The target is a CdiI immunity protein domain-containing protein from Paludifilum halophilum.

Target sequence: MCDQEKIKDEMFDFLASEFHQDIESPEEALQELIRESDYIVLDNTLKFIKKFLELKISQEEKSEFIKEHACIYFPAIGMTPLEWLKKIATDLEQSVKVKKAEEKGR

Starting antibody Fv, numbered sequentially along each chain: VH: EVQLVESGGGLVQPGGSLRLSCAASGFDVRKYDMHWVRQAPGKGLEWVGLIRPYKGKIIYDPKFQDRATISADNSKNTAYLQMNSLRAEDTAVYYCARNYNKLLAYWGQGTLVTVSS VL: DIQMTQSPSSLSASVGDRVTITCRASRDINNKLNWYQQKPGKAPKVLIYYAEFLEEGVPSRFSGSGSGTDYTLTISSLQPEDFATYYCLQDYSYPWTFGQGTKVEIK

This is the structural model for those sequences.
């Protein structure tokens, strides 16, 4: 399997698993992921999101992939699919930092 | 090209059973929600249920749950609707549909089930 | 279950008319309402999603509005190809439920 297809498969699993048709909202789905995961899981998630964002395919292709597989009405949240995913990556990066700090204080 | 083809409809007696197929091409059924929707002659659309293969999840309208089984066979790229204990009111065209986001964007042509003695 | 009630059940109209179809949910569905068009012998086709957004390729004479429990589909100037049955669908909670449909017929 080429690296691009492996990255897309991992991204599909993330979007379809966490942002499926019966989530209450995209924000609540993200908070549940953060709440239920340790920082190692979140950091691994962040890593493959970054690999997807770095793929050498057009921004339009990335955006369409997200739109097709995340059950989010993007106009309703005021973001493009790509803007949303970049925000997710930022939120995950911050959550990893917070959870790591909590582990060190133990 | 995304295509969905339903089959397995036909005439069946009350109390009988029928297994409908939705053969997919142009996409992998494992990666999408597959819905079943029916329409009685001259009547409106009625959602039956869905299968979410990538989560192993199946959701039914409760009024069908005790006599319907939705499944998928990934090796055949096909979704199924099994209906048991059929009644005259189950006479309908049965559609399968694939999601695009939350939308039922791709539909088959439908297959007619007639329940008649 | 969320009950969806469409009005009217049918209407007769002429080419060029403004047509308005309403859909009422039995409880607040937070704009999670879609509109479908169905022509005889064909599968339904998406027109409007999330109450107001036009699906790609759908003519701009179609528009959707509403919030809470009350939603409206408007065709600003009816064309010959718009004679069809229209359904609302709520995707707020399972089971997903359609309205009973509105048949738009030639006058």

All structures and outcomes here are computed by a structure prediction model, and none has been tested by experiment.

Round 1 makes heavy Asn99→Met in CDR-H3, and predicted binding is essentially unchanged. The asparagine only grazes target Gln21 and Cys71, and the methionine grazes Gln21 alone. Nearby, heavy Asn101 loses its contact with target Cys71 and its hydrogen bonds to the backbone of Lys67 and Ala70, at no evident net cost. The starting design remains the current lead.

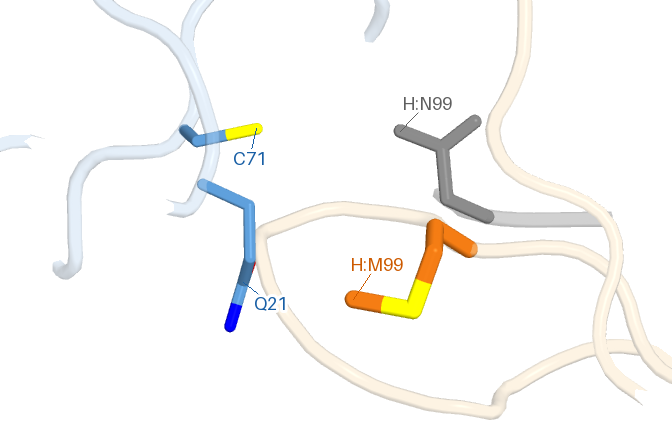
Heavy Asn99→Met beside target Gln21 and Cys71, with the old side chain in gray, the new one in orange and target residues in blue. Throughout, dashed lines are the polar contacts of just the one model drawn; the description keeps to bonds found in a majority of the models.

Round 2, heavy Arg52→His in CDR-H2, is predicted to weaken binding. The arginine forms a salt bridge with target Asp22, whereas the model cannot place the histidine reliably. Histidine is shorter and mostly uncharged, so loss of that charge pair is the likely cause. Heavy Arg52 stays.

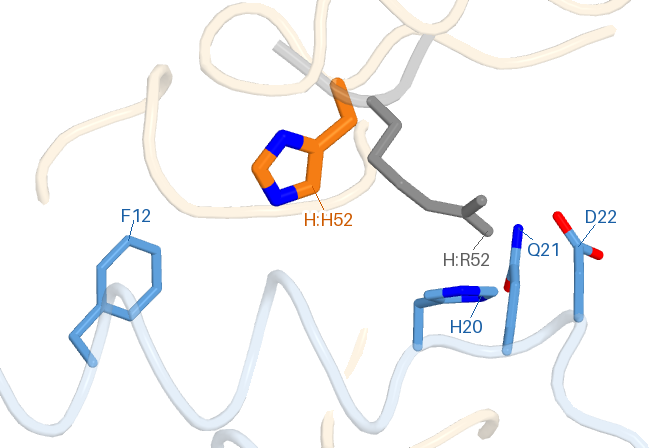
Heavy Arg52→His with target Phe12, His20, Gln21 and Asp22.

In round 3, heavy Asn101→Gln in CDR-H3 is predicted to bind far better, and it becomes the current lead. The asparagine hydrogen-bonds to the backbone of target Lys67, Ala70 and Ile72 and rests against Cys71. The glutamine makes only light contact with these residues and with target Gln21, Tyr73 and Phe74. Its extra methylene may let the amide fit this stretch more comfortably, but the contacts do not explain so large a gain.

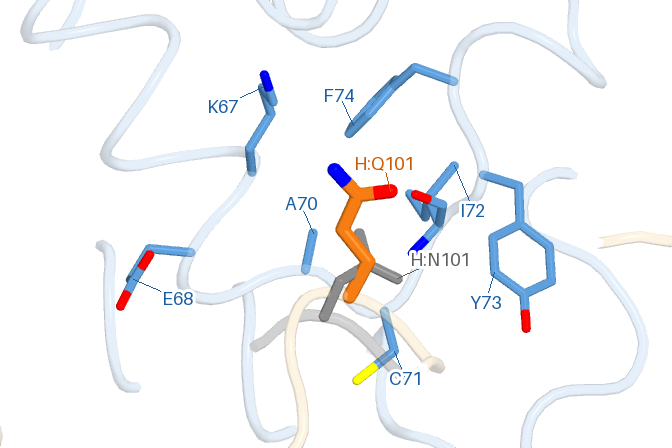
Heavy Asn101→Gln among target Lys67, Glu68 and Ala70 through Phe74.

Round 4 tries light Asp91→Leu in CDR-L3, which scores below the current lead. The aspartate hydrogen-bonds to target Tyr73, while the leucine finds no lasting contact. Heavy Lys102 and Leu103 also lose their packing against that tyrosine, and Lys102 no longer rests on target Gln21. A polar partner may help hold Tyr73 where its neighbors can reach it, and leucine cannot serve as one.

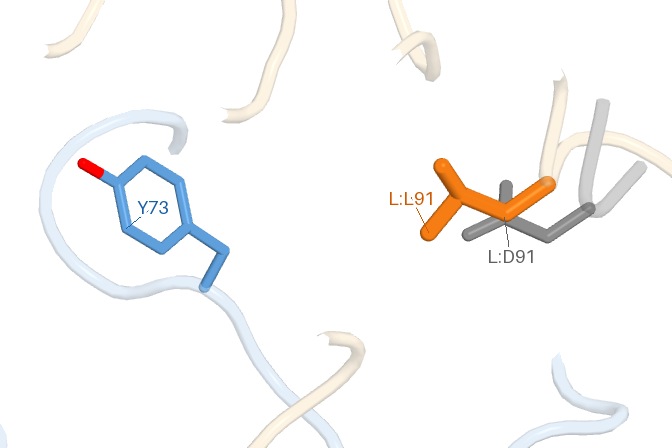
Light Asp91→Leu next to target Tyr73.

Round 5 brings heavy Asp33→Val in CDR-H1, and the calculation disfavors it. Either side chain sits against target Gln21, but the surroundings shift. Heavy Arg52 gains contacts with target His20 and Gln21, and the heavy Lys31 backbone hydrogen-bonds to target His69. Meanwhile heavy Tyr54 leaves target Phe12, and the salt bridge from heavy Arg98 to target Glu68 breaks. These losses plausibly outweigh the gains.

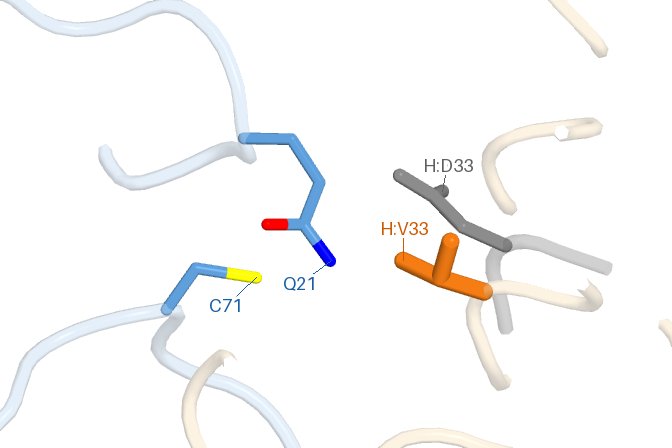
Heavy Asp33→Val with target Gln21 and Cys71.

Round 6 pairs heavy Tyr32→Phe in CDR-H1 with heavy Asn99→Asp, and the variant is predicted to bind far worse. In the current lead, Tyr32 hydrogen-bonds to target Glu68 and lies against Glu68 and His69, while heavy Asn99 skims target Gln21 and Cys71. Neither replacement is placed with confidence. Removing the hydroxyl could hurt, as could adding negative charge near an acidic target, but the effects cannot be separated here.

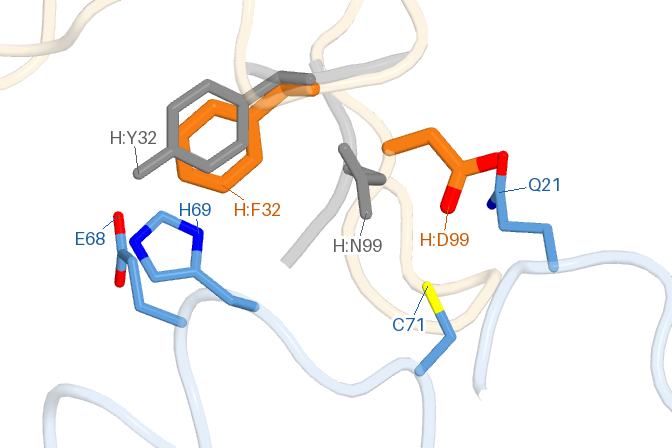
Heavy Tyr32→Phe and Asn99→Asp, overlaid on the earlier design's pose, with target Gln21, Glu68, His69 and Cys71.

Round 7 combines heavy Lys31→Leu and heavy Asp33→Leu in CDR-H1 and scores far below the current lead. The leucines keep the existing contacts with target Phe12 and Gln21, respectively. CDR-H2 gains hydrogen bonds to target Asp13, Ala16 and Ser17, yet heavy Arg52 loses its salt bridge to target Asp22. Packing also disappears between heavy Tyr32 and target Glu68, and between light Trp96 and target Gln21. Together, the hydrophobic replacements seem to unsettle their neighbors.

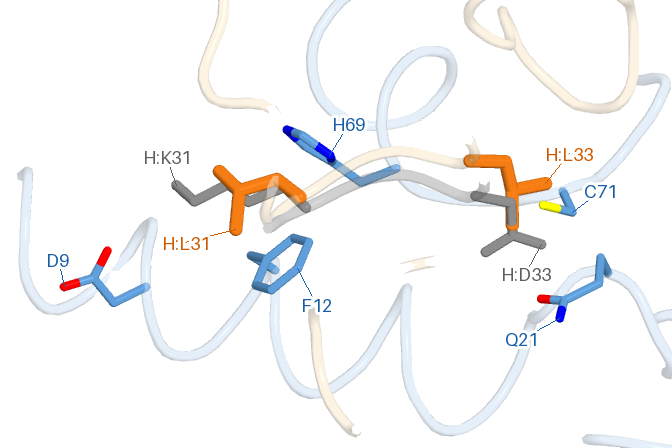
Heavy Lys31→Leu and Asp33→Leu with target Asp9, Phe12, Gln21, His69 and Cys71.

In round 8, heavy Tyr32→Leu with heavy Gln101→Asn is strongly disfavored by the calculation. Leucine gives up the tyrosine's hydrogen bond and ring packing and merely brushes target Glu68. The asparagine settles against target Tyr73 in place of glutamine's broad, light contact. New hydrogen bonds from heavy Asp33 to target Gln21 and from heavy Tyr54 to target Asp13 do not compensate. Because this variant undoes round 3, the leucine's share of the loss is unknown.

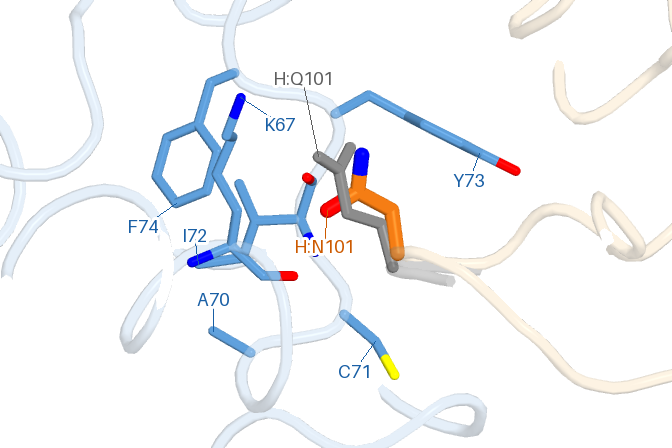
Heavy Gln101→Asn with target Lys67 and Ala70 through Phe74.

Round 9 tests heavy Asn99→Tyr, which is predicted to weaken binding sharply. Asparagine lies just within reach of target Gln21 and Cys71, and the tyrosine has no dependable modelled position. Since flexible methionine is tolerated in round 1, a reasonable inference is that this site lacks room for a rigid ring.

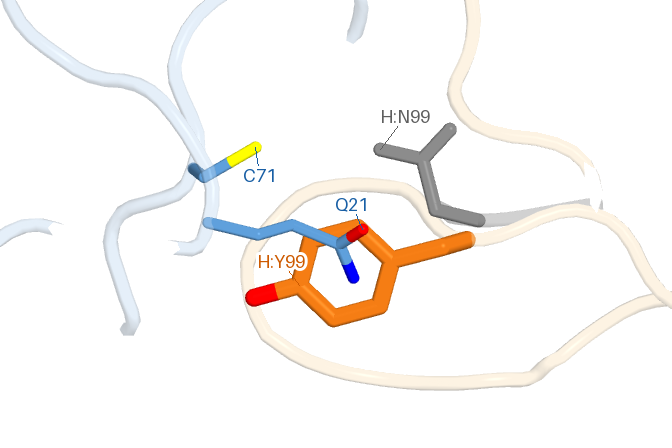
Heavy Asn99→Tyr, overlaid on the earlier design's pose, with target Gln21 and Cys71.

Round 10 joins heavy Tyr32→Phe to heavy Lys55→Tyr in CDR-H2 and scores about level with the current lead, which is retained. Phenylalanine still lies against target Glu68 and His69, without the hydrogen bond. The new tyrosine keeps lysine's hydrogen bond to the target Ser17 backbone and adds packing with Ala16 and Ser17. Heavy Tyr54 trades target Ala16 for a hydrogen bond to Asp13, and the heavy Arg52 salt bridge is lost. Gains and losses may cancel. The result also casts suspicion on heavy Asp99 in round 6, without isolating it.

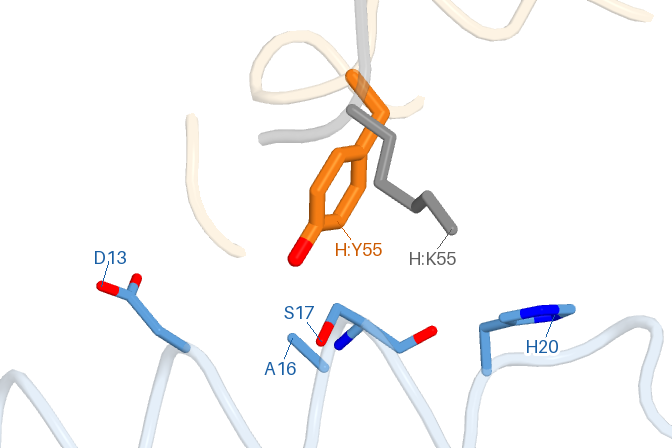
Heavy Lys55→Tyr with target Asp13, Ala16, Ser17 and His20.

With heavy Lys31→Pro and heavy Gln101→Asn, round 11 is predicted to bind far worse. Beforehand, the lysine leans on target Phe12 and the glutamine lightly meets the target loop around Cys71. Afterward, both positions are too uncertain to read. Proline might distort CDR-H1, although giving up the glutamine could be enough by itself.

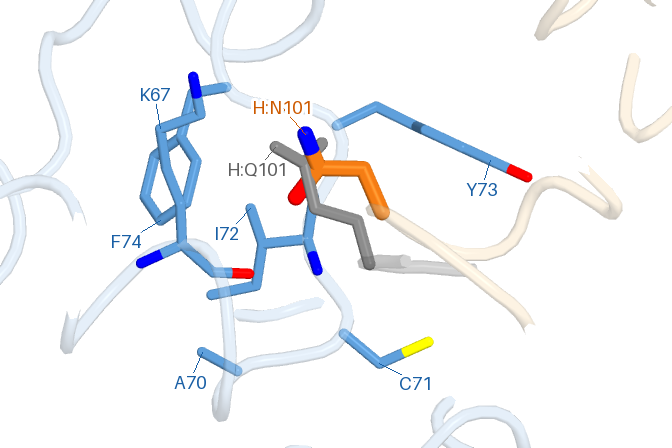
Heavy Gln101→Asn beside target Lys67, Ala70, Cys71, Ile72, Tyr73 and Phe74.

Round 12 makes heavy Gln101→Asn and heavy Lys102→Ala, and the pair scores below the current lead. Asparagine keeps most of glutamine's glancing contacts. Lysine hydrogen-bonds to the target Gln21 backbone and lies along Gln21 and Tyr73; alanine retains the Tyr73 contact and bonds to Gln21 through its own backbone. The drop is smaller than in the other rounds that restore asparagine, so it gives no clear evidence that the lysine side chain is needed.

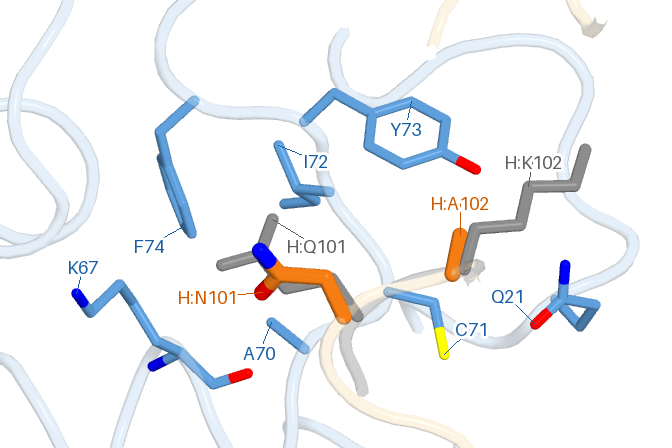
Heavy Gln101→Asn and Lys102→Ala with target Gln21, Lys67 and Ala70 through Phe74.

Round 13 makes the framework mutation light Tyr49→Val, which is predicted to strengthen binding and joins heavy Gln101 in the current lead. Both side chains touch target Tyr73. With valine present, Tyr73 gains packing from light Phe53 and a hydrogen bond from light Glu55, while losing its contact with heavy Lys102 and its bond to light Asp91. The smaller residue appears to let the target's ring settle among different neighbors. Unlike in round 4, another carboxylate takes over as its polar partner.

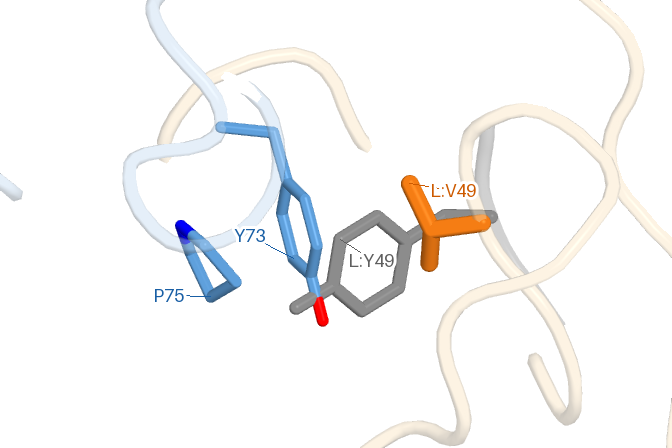
Light Tyr49→Val with target Tyr73 and Pro75.

Round 14 combines heavy Lys55→Leu with light Lys32→Arg in CDR-L1. The calculation favors the pair, and both enter the current lead. Heavy Lys55 by now only skims target Ser17, whereas leucine fits against Ser17 and His20. Light Lys32 hydrogen-bonds to the target Glu24 backbone, whereas arginine just reaches Gln21. Elsewhere, heavy Lys102 gains contact with target Cys71, and target Gln21 loses packing from heavy Asp33 and a hydrogen bond from heavy His35. The leucine's nonpolar packing is a plausible source of the gain, but neither mutation is tested alone.

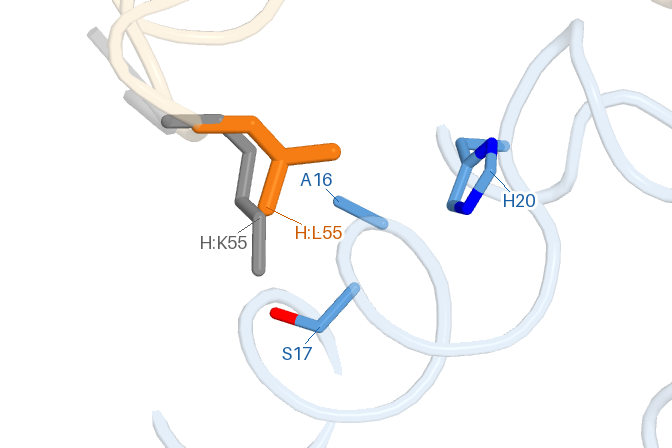
Heavy Lys55→Leu with target Ala16, Ser17 and His20.

In round 15, light Arg32→Asp is predicted to bind worse. Arginine's faint contact with target Gln21 vanishes, and heavy Lys102 loses its hydrogen bond to the Gln21 backbone. This part of the target carries Asp22 and Glu24, so a negative charge probably suits it less well than lysine or arginine does.

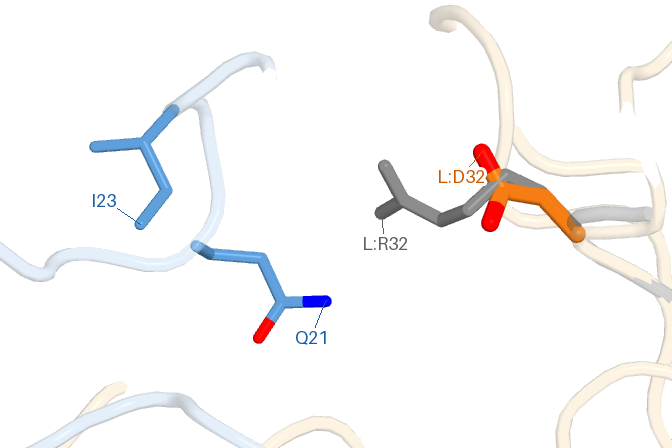
Light Arg32→Asp with target Gln21 and Ile23.

Round 16 introduces heavy Lys31→Tyr along with heavy Arg98→Asn in CDR-H3, and it scores far below the current lead. Tyrosine keeps lysine's contact with target Phe12 but not the one with His69. Asparagine, short and neutral, cannot replace the salt bridge to target Glu68, and heavy Tyr32 also loses its hold on target Glu68 and His69. New hydrogen bonds from heavy Tyr54 to target Asp13 and from heavy Asn99 to target Gln21 do not make up for this. Disruption around Glu68 is the likely cause, though either mutation may contribute.

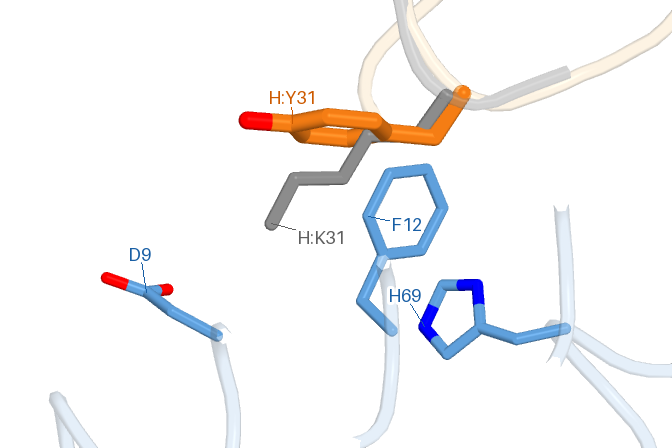
Heavy Lys31→Tyr with target Asp9, Phe12 and His69.

The best design overall comes from round 14 and carries heavy Lys55→Leu, heavy Asn101→Gln, light Lys32→Arg and light Tyr49→Val. It is predicted to bind far better than the start, and its interface is modelled with confidence.

Final sequences: VH: EVQLVESGGGLVQPGGSLRLSCAASGFDVRKYDMHWVRQAPGKGLEWVGLIRPYLGKIIYDPKFQDRATISADNSKNTAYLQMNSLRAEDTAVYYCARNYQKLLAYWGQGTLVTVSS VL: DIQMTQSPSSLSASVGDRVTITCRASRDINNRLNWYQQKPGKAPKVLIVYAEFLEEGVPSRFSGSGSGTDYTLTISSLQPEDFATYYCLQDYSYPWTFGQGTKVEIK

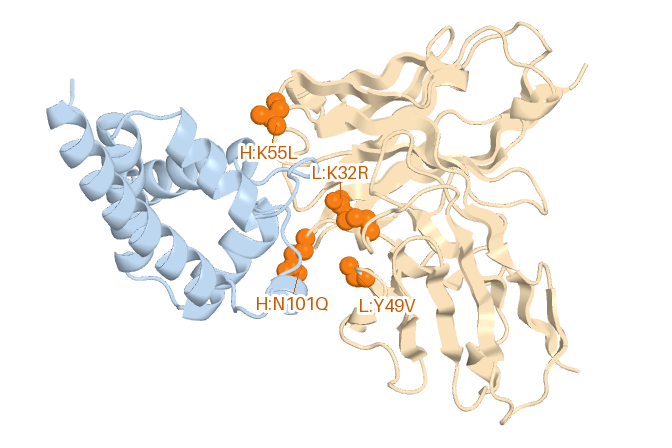
The whole final complex, with the target in pale blue, the binder in pale orange and side chains that differ from the start as orange spheres.

The predictions favor a binder that meets this target's acidic residues with arginines and tyrosines. Heavy Arg52 and light Tyr94 engage target Asp22, heavy Arg98 and Tyr32 engage target Glu68, and heavy Tyr100 bonds to target Glu64. Phenylalanine can stand in at heavy 32 in at least one combination. The clearest single gain comes from glutamine in place of asparagine at heavy 101, which ends up against target Lys67.

Around target Tyr73, the calculation prefers hydrophobic neighbors plus a carboxylate: a small valine at light 49, the rings of light Tyr50 and Phe53, heavy Leu103, and a hydrogen bond from light Glu55. Heavy Tyr54 covers target Phe12 and Ala16, while light Trp96 and heavy Lys102 meet target Gln21. Leucine at heavy 55, against target Ser17 and His20, is favored together with arginine at light 32.

The predictions argue against histidine at heavy 52, a bulky ring at heavy 99, negative charge at light 32, and hydrophobic replacements for heavy Asp33 or light Asp91. They also caution against trading away a salt bridge for hydrogen bonds elsewhere, since no variant that does so scores above the design it comes from.